Substitutions in a minibinder against a Balneolaceae shikimate kinase

The site on shikimate kinase from Balneolaceae posed a problem of mixed chemistry: hydrophobic side chains and exposed glycine backbone lay among many acidic and basic groups. A helical minibinder had to cover the former without burying the latter unpaired. All structures were models, and all effects on binding were computed from them rather than measured.

Target sequence: MNSEVKQHHPEKTIFLSGFMASGKSTLGKVLAQKLECPFLDLDDVIEEREGKEIREIFDKEGEPYFRQKEREYLLELAKDFEGVLSLGGGASQDQGIIEKLKAEGILIFLDTPMEQIVERVLNSNERPILFDENGKRKTKEALFAELKALYSDREKFYKQAPLCIDTTAFSSVEEMAEATIDKINRHV

Starting binder, the first lead: MTEEEKIEERLREFMREKMDAVKANPKNQSLSFAVEVASKARKKFPDADKEILNFYADLFIDYIEKMQ

A model of the two together, with the target as the first chain:
């Protein structure tokens, strides 16, 4: 009888990192459903515990306060939360944080190709209007270059995740989630 | 106040102005606007600490992304 094998359901935090528009929340929710565990978004946790929106936190308390609370709540969840936690783009951009996440739980980088990210950015509104600082319509190539520059600043921290999911390998989020669970099971 | 602290204060004011612009105009609630703001901040504040620039860019991008 192998009933204990179903206990691949995590006893640790599964952290999802990834660049903007990578699909972290979408994958995270499907993962949590399949693993029968909670899903949390770190920014939502911050807003809930502070009792105000991130915009208000920034306006009233400032950047150092936000960074301290983000770190505090992330590390608390890393110890106590048994589920899937989606990280904001900047939450994993510190070497000390990366080391603690790797020690406390399962850190996964969702590696979405820049081409898909560009398309998602272009489609974030039904009719997006993109203009450069001179008022000219921004080209797709210019957006690609801007996104690539932003990504390059962050790449070294993303690449430290022990588990990486290449989104090009899958035809659906469900297939991706199943493959992700397989990787988690082999890692632990 | 040090020169670095003055630069950071000006960067915060710039980012606050852009967050206000998001509330004022639905066209600014797009990820493309977030990328534009992040790019402009890097150009306008070339002497700012890169970690601070990236912090504000990521915060702003996350703020917009939650609206999606």
């Amino acid at each position: 009888m192998n009933s204990e094998v179903k206990q691949h359901h995590p006893e640790k935090t599964i952290f999802l990192s990834g660049f903007m528009a990578s699909g972290k929340s979408t994958l995270g929710k499907v993962l949590a459903q399949k693993l029968e565990c909670p899903f949390l978004d770190l920014d939502d946790v911050i807003e809930e515990r502070e009792g105000k929106e991130i915009r208000e936190i920034f306006d009233k308390e400032g950047e150092p306060y936000f960074r301290q609370k983000e770190r505090e709540y992330l590390l608390e969840l890393a110890k106590d939360f048994e589920g899937v936690l989606s990280l904001g783009g900047g939450a994993s951009q510190d070497q000390g944080i990366i080391e603690k996440l790797k020690a406390e739980g399962i850190l996964i980088f969702l590696d979405t190709p820049m081409e898909q990210i560009v398309e998602r950015v272009l489609n974030s509104n039904e009719r997006p209007i993109l203009f450069d600082e001179n008022g000219k319509r921004k080209t797709k190539e210019a957006l690609f270059a801007e996104l690539k520059a932003l990504y390059s600043d962050r790449e070294k921290f993303y690449k430290q995740a022990p588990l990486c999911i290449d989104t090009t390998a899958f035809s659906s989020v469900e297939e991706m989630a199943e493959a992700t669970i397989d990787k988690i099971n082999r890692h632990v | 106040m040090t020169e670095e602290e003055k630069i950071e204060e000006r960067l915060r004011e710039f980012m606050r102005e852009k967050m206000d612009a998001v509330k004022a105009n639905p066209k600014n609630q797009s990820l493309s606007f977030a990328v534009e703001v992040a790019s402009k901040a890097r150009k306008k504040f070339p002497d700012a600490d890169k970690e601070i620039l990236n912090f504000y860019a990521d915060l702003f991008i996350d703020y917009i992304e939650k609206m999606q």

Each step made substitutions in the binder and compared the variant with the current lead.

Asp58Gln with Tyr63Trp was predicted to make binding worse. Binder Asp58 had rested against target Gly89 and Gly90 and formed a salt bridge with Arg154. In an altered binding arrangement, glutamine instead met target Arg67, Gln93 and Asp153, while position 63 moved from target Arg55 to Phe58 and Glu63. The new contacts apparently did not repay the lost ones.

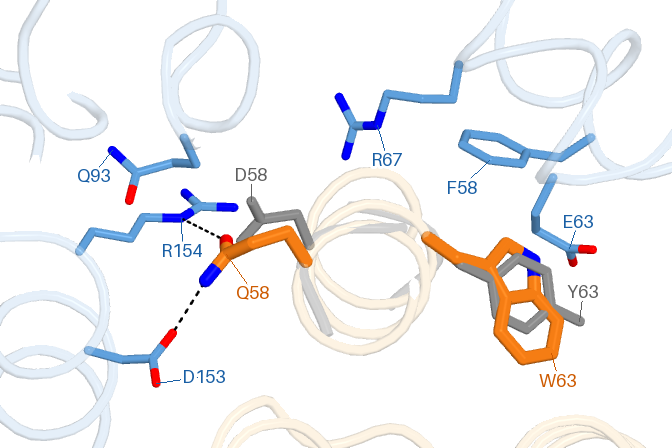
Asp58Gln and Tyr63Trp near target Phe58, Glu63, Arg67 and Arg154, with the old binder overlaid on the new pose (old side chains gray, new orange, target blue). Only one of the repeated predictions is pictured each time, with dashes for its possible hydrogen bonds; the text goes by what most predictions agree on, which may be fewer bonds.

Asp20Asn with Phe55Trp was computed to be strongly detrimental. The variant could not be placed reliably on the target. Asparagine removed the charge that had paired with target Arg55, and tryptophan may have crowded target Glu63, Phe66 and Arg67, which the phenylalanine had touched.

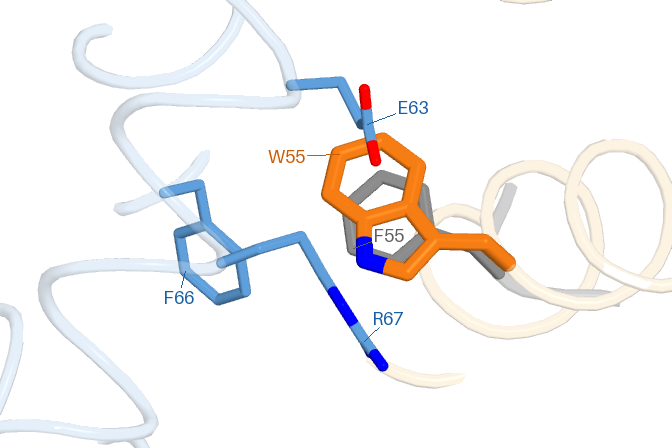
Phe55Trp overlaid on the earlier pose, beside target Glu63, Phe66 and Arg67.

Predicted binding strength for Met19Leu with Glu36Ser was higher, and this variant became the current lead. Leucine kept methionine's contact with target Phe58 but not with Arg55. Binder Glu36 had only grazed target Phe131 and Lys138, whereas serine lay against Asp132 and Glu133 and hydrogen-bonded to Lys138. Binder Ser32 and Phe33 also engaged this loop, although the Asp20 salt bridge and a contact with target Leu130 were lost. A small neutral residue plausibly suited the acidic loop, but neither substitution was tested alone.

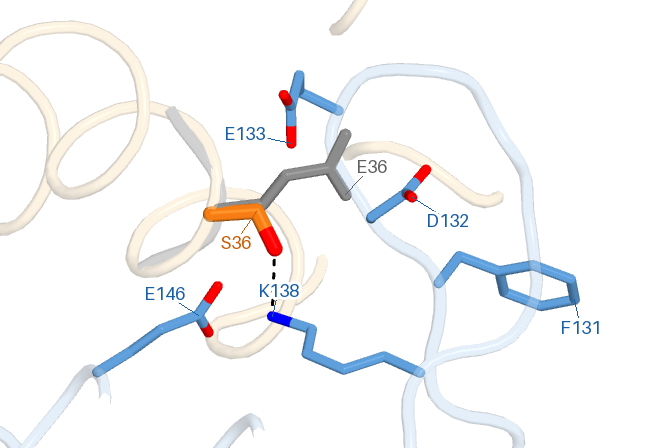
Glu36Ser beside target Phe131, Asp132, Glu133 and Lys138.

With Leu19Phe and Ile61Pro in place, the binder was expected to bind far more loosely. No dependable complex emerged. Leucine had contacted target Phe58, and isoleucine target Met20. Proline lacks a backbone amide hydrogen and probably disturbed the third helix, so the effect of the larger ring at position 19 remained unknown.

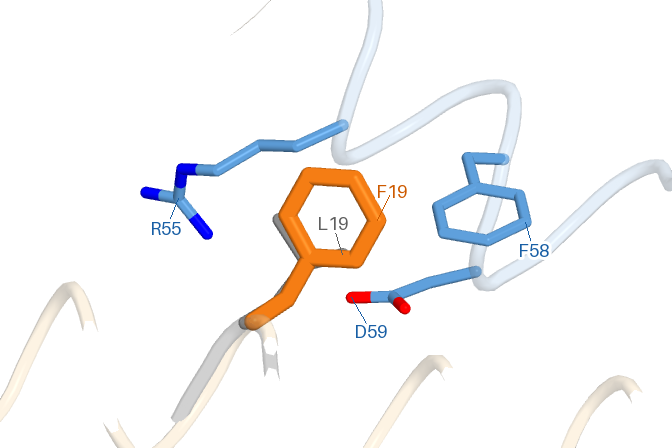
Leu19Phe overlaid on the earlier pose, near target Arg55, Phe58 and Asp59.

Glu51Phe with Glu65Met made predicted binding much worse. Binder Glu51 had formed a backbone hydrogen bond with target Arg67, and Glu65 had bonded to the backbone of target Ala21. The variant's position was uncertain, but hydrophobic replacements may have been ill suited to these polar surroundings.

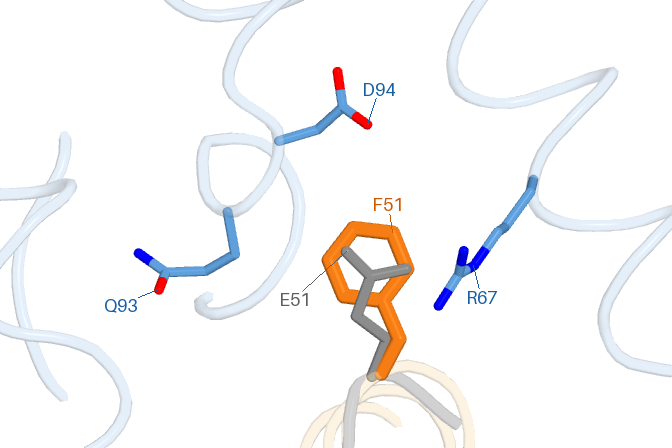
Glu51Phe overlaid on the earlier pose, near target Arg67, Gln93 and Asp94.

The computed verdict on Ser36Glu with Lys50Glu was strongly unfavorable. No binding mode was well defined. Glutamate returned to the acidic target loop where serine had bonded to Lys138, and the salt bridge from binder Lys50 to target Asp153 gave way to potential repulsion. The starting binder had accommodated Glu36, so that reversal was probably not the whole explanation.

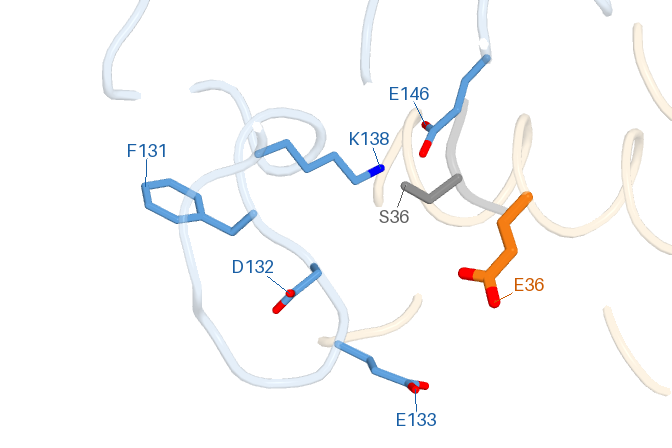
Ser36Glu beside target Asp132, Glu133 and Lys138.

Modelled binding strength for Val35Leu with Phe55Asn was far below that of the current lead. The complex was again unresolved. Binder Val35 had sat among target Met20, Leu143, Glu146 and Leu147, where a longer side chain may not have fitted. Asparagine also removed the ring lying against target Phe66, and the two effects could not be separated.

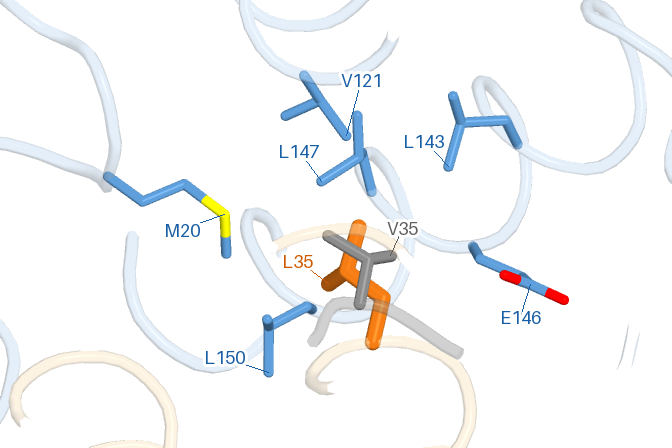
Val35Leu among target Met20, Val121, Leu143, Leu147 and Leu150.

Given Ser36Glu and Glu65Arg, the binder was predicted to hold the target much more loosely. Its placement was unreliable. Besides losing the serine that bonded to target Lys138, it lost the carboxylate that bonded to the backbone of target Ala21. Arginine's side chain could not accept such a hydrogen bond, and neither could methionine's do so well, which may explain why both variants fared poorly.

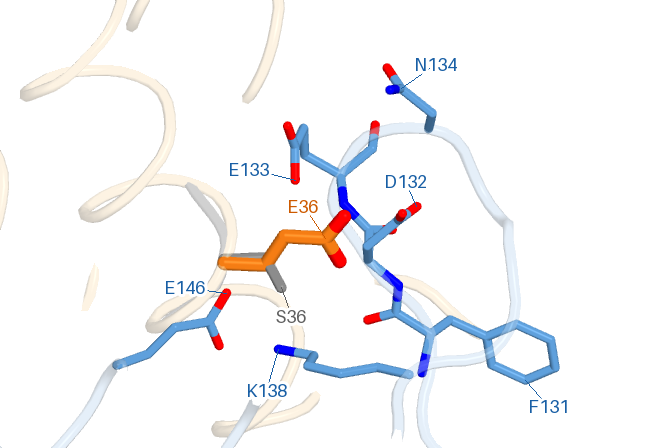
Ser36Glu overlaid on the earlier pose, near target Asp132, Glu133, Asn134 and Lys138.

Met15Ile with Ser39Lys was predicted to worsen binding greatly. Binder Met15 had touched target Phe58, and Ser39 target Glu146. Lysine might have paired with that glutamate, but no trustworthy complex was obtained. Its bulk or isoleucine's shorter reach may have been responsible.

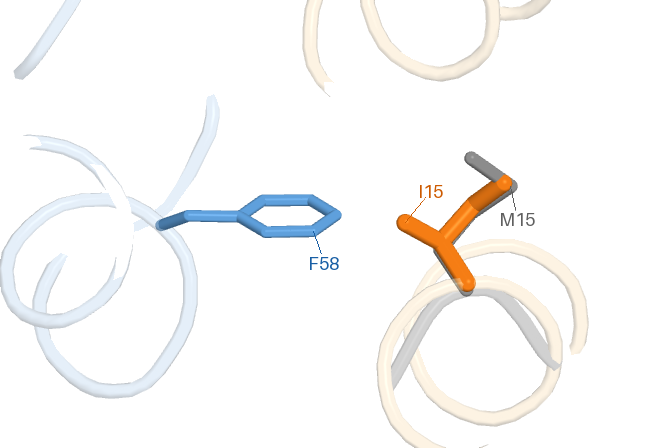
Met15Ile overlaid on the earlier pose, beside target Phe58.

Lys23Phe with Arg42Lys was computed to be roughly inconsequential and was not carried forward. Phenylalanine replaced a like-charge approach to target Arg55 with close contact, and binder Asp20 regained its salt bridge there, while Tyr63 shifted to target Ile54. Lys42 kept arginine's salt bridge with target Asp153 but lost contact with Ala149. Gains and losses appeared to balance.

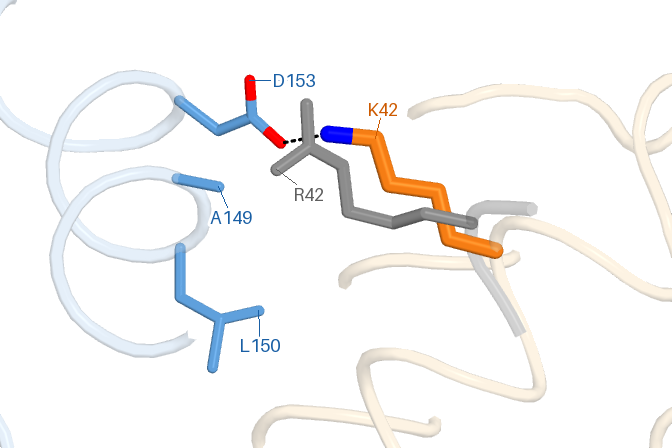
Arg42Lys near target Ala149, Leu150 and Asp153.

Predicted binding strength for Ile52Trp with Asp58Ser was much lower. The variant had no clear position on the target. Binder Ile52 had only brushed target Glu63, and tryptophan added considerable bulk. Serine, like glutamine earlier, lacked the charge to pair with target Arg154, a likely cost common to both variants.

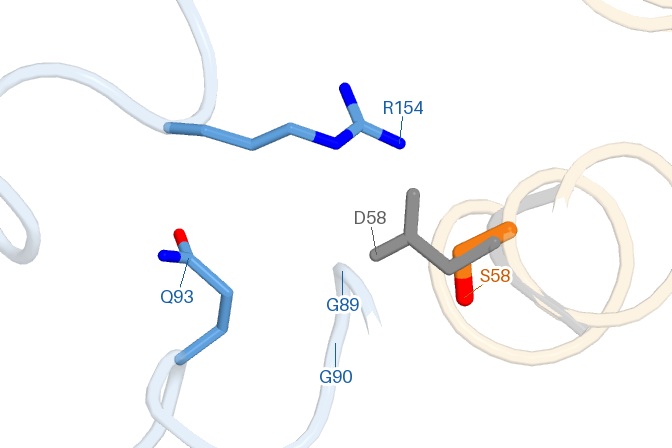
Asp58Ser overlaid on the earlier pose, near target Gly89, Gly90, Gln93 and Arg154.

With Leu19Met and Asp62Asn, the binder was expected to bind more loosely. Position 19 traded target Phe58 for Arg55. Binder Asp62 had lain against target Gly88 and hydrogen-bonded to the Gly89 backbone, despite the like charge of nearby Asp43. Asparagine made only slight contact there, and binder Asn54 lost a hydrogen bond to target Arg154, although the Asp20 salt bridge returned. The bond to Gly89 may have been worth more than relief from repulsion.

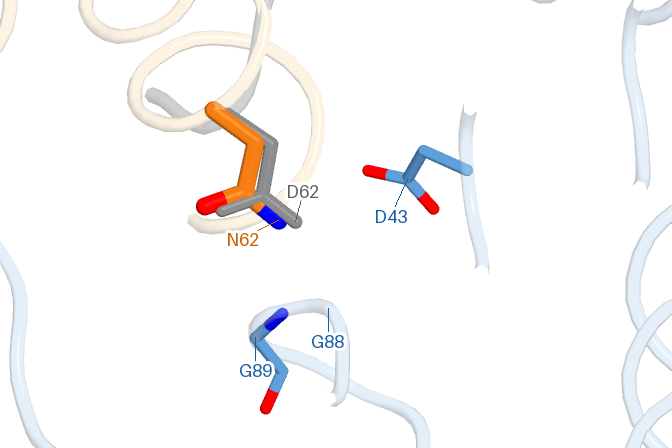
Asp62Asn near target Asp43, Gly88 and Gly89.

Leu31Phe with Leu59Val made modelled binding far worse. No credible complex was found. Binder Leu31 had nestled against target Met20 and Val121, and Leu59 against target Ile54, Phe58 and Phe66. Both substitutions stayed hydrophobic, suggesting that shape mattered in at least one patch.

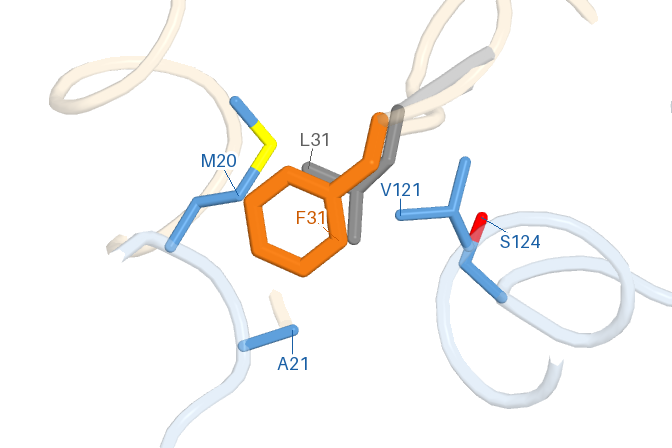
Leu31Phe near target Met20, Ala21, Val121 and Ser124.

The prediction for Glu8Arg with Phe33Asp was strongly detrimental. Arginine turned a like-charge approach to target Glu63 into a salt bridge. Aspartate, however, made no lasting contact where phenylalanine had rested on target Glu133. Binder Ser32 and Ser36 lost contacts with the same loop, and Met15 left target Phe58. Repulsion from the loop may have outweighed the new salt bridge and smaller gains elsewhere.

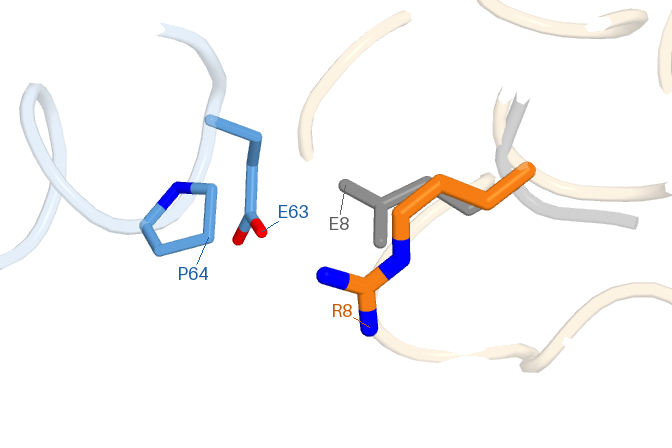
Glu8Arg beside target Glu63 and Pro64.

Predicted binding strength for Lys40Asp with Phe55Gly was higher, and the variant became the current lead. Position 40 exchanged a salt bridge with target Glu133 for a like-charge contact. Glycine gave up the ring's contacts with target Glu63 and Phe66 but formed a backbone hydrogen bond with Arg67. Binder Asp58, Phe60 and Glu65 gained contacts with target Arg154, Phe58 and Met20, respectively, while Asn54 lost its bond to Arg154. The third helix may have settled closer, but the contacts did not fully explain the gain, and neither substitution could be credited alone.

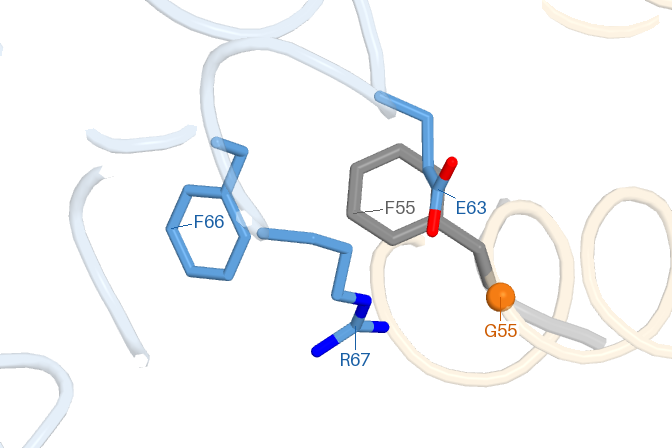
Phe55Gly near target Glu63, Phe66 and Arg67.

This variant was the best overall. It carried Met19Leu, Glu36Ser, Lys40Asp and Phe55Gly, had a confidently modelled interface, and was predicted to bind far better than the starting binder.

Final binder: MTEEEKIEERLREFMREKLDAVKANPKNQSLSFAVSVASDARKKFPDADKEILNGYADLFIDYIEKMQ

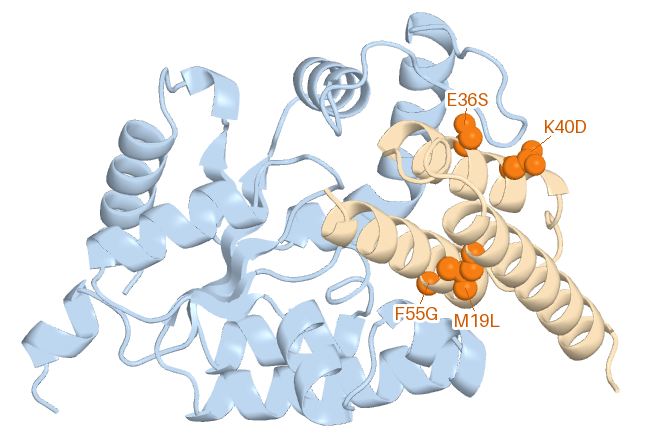
The final complex, with the target pale blue, the binder pale orange and side chains differing from the start as orange spheres.

Because substitutions came in pairs, preferences at single positions remained inferences. The predictions favored hydrophobic side chains of matched shape on two target patches: binder Met15, Leu19, Leu59 and Phe60 around target Phe58, and binder Leu31, Val35 and Ile61 around target Met20. They favored carboxylates at binder positions 58, 62 and 65, facing target Arg154 and the Gly89 and Ala21 backbones, and a positive charge at position 42 for target Asp153. Serine at 36 and glycine at 55 belonged to the improved designs. The predictions argued against neutralizing those carboxylates, enlarging binder residues 31 and 35, placing proline in the third helix, or putting acids at positions 33 and 36, although the acid at 40 was tolerated beside the same target loop.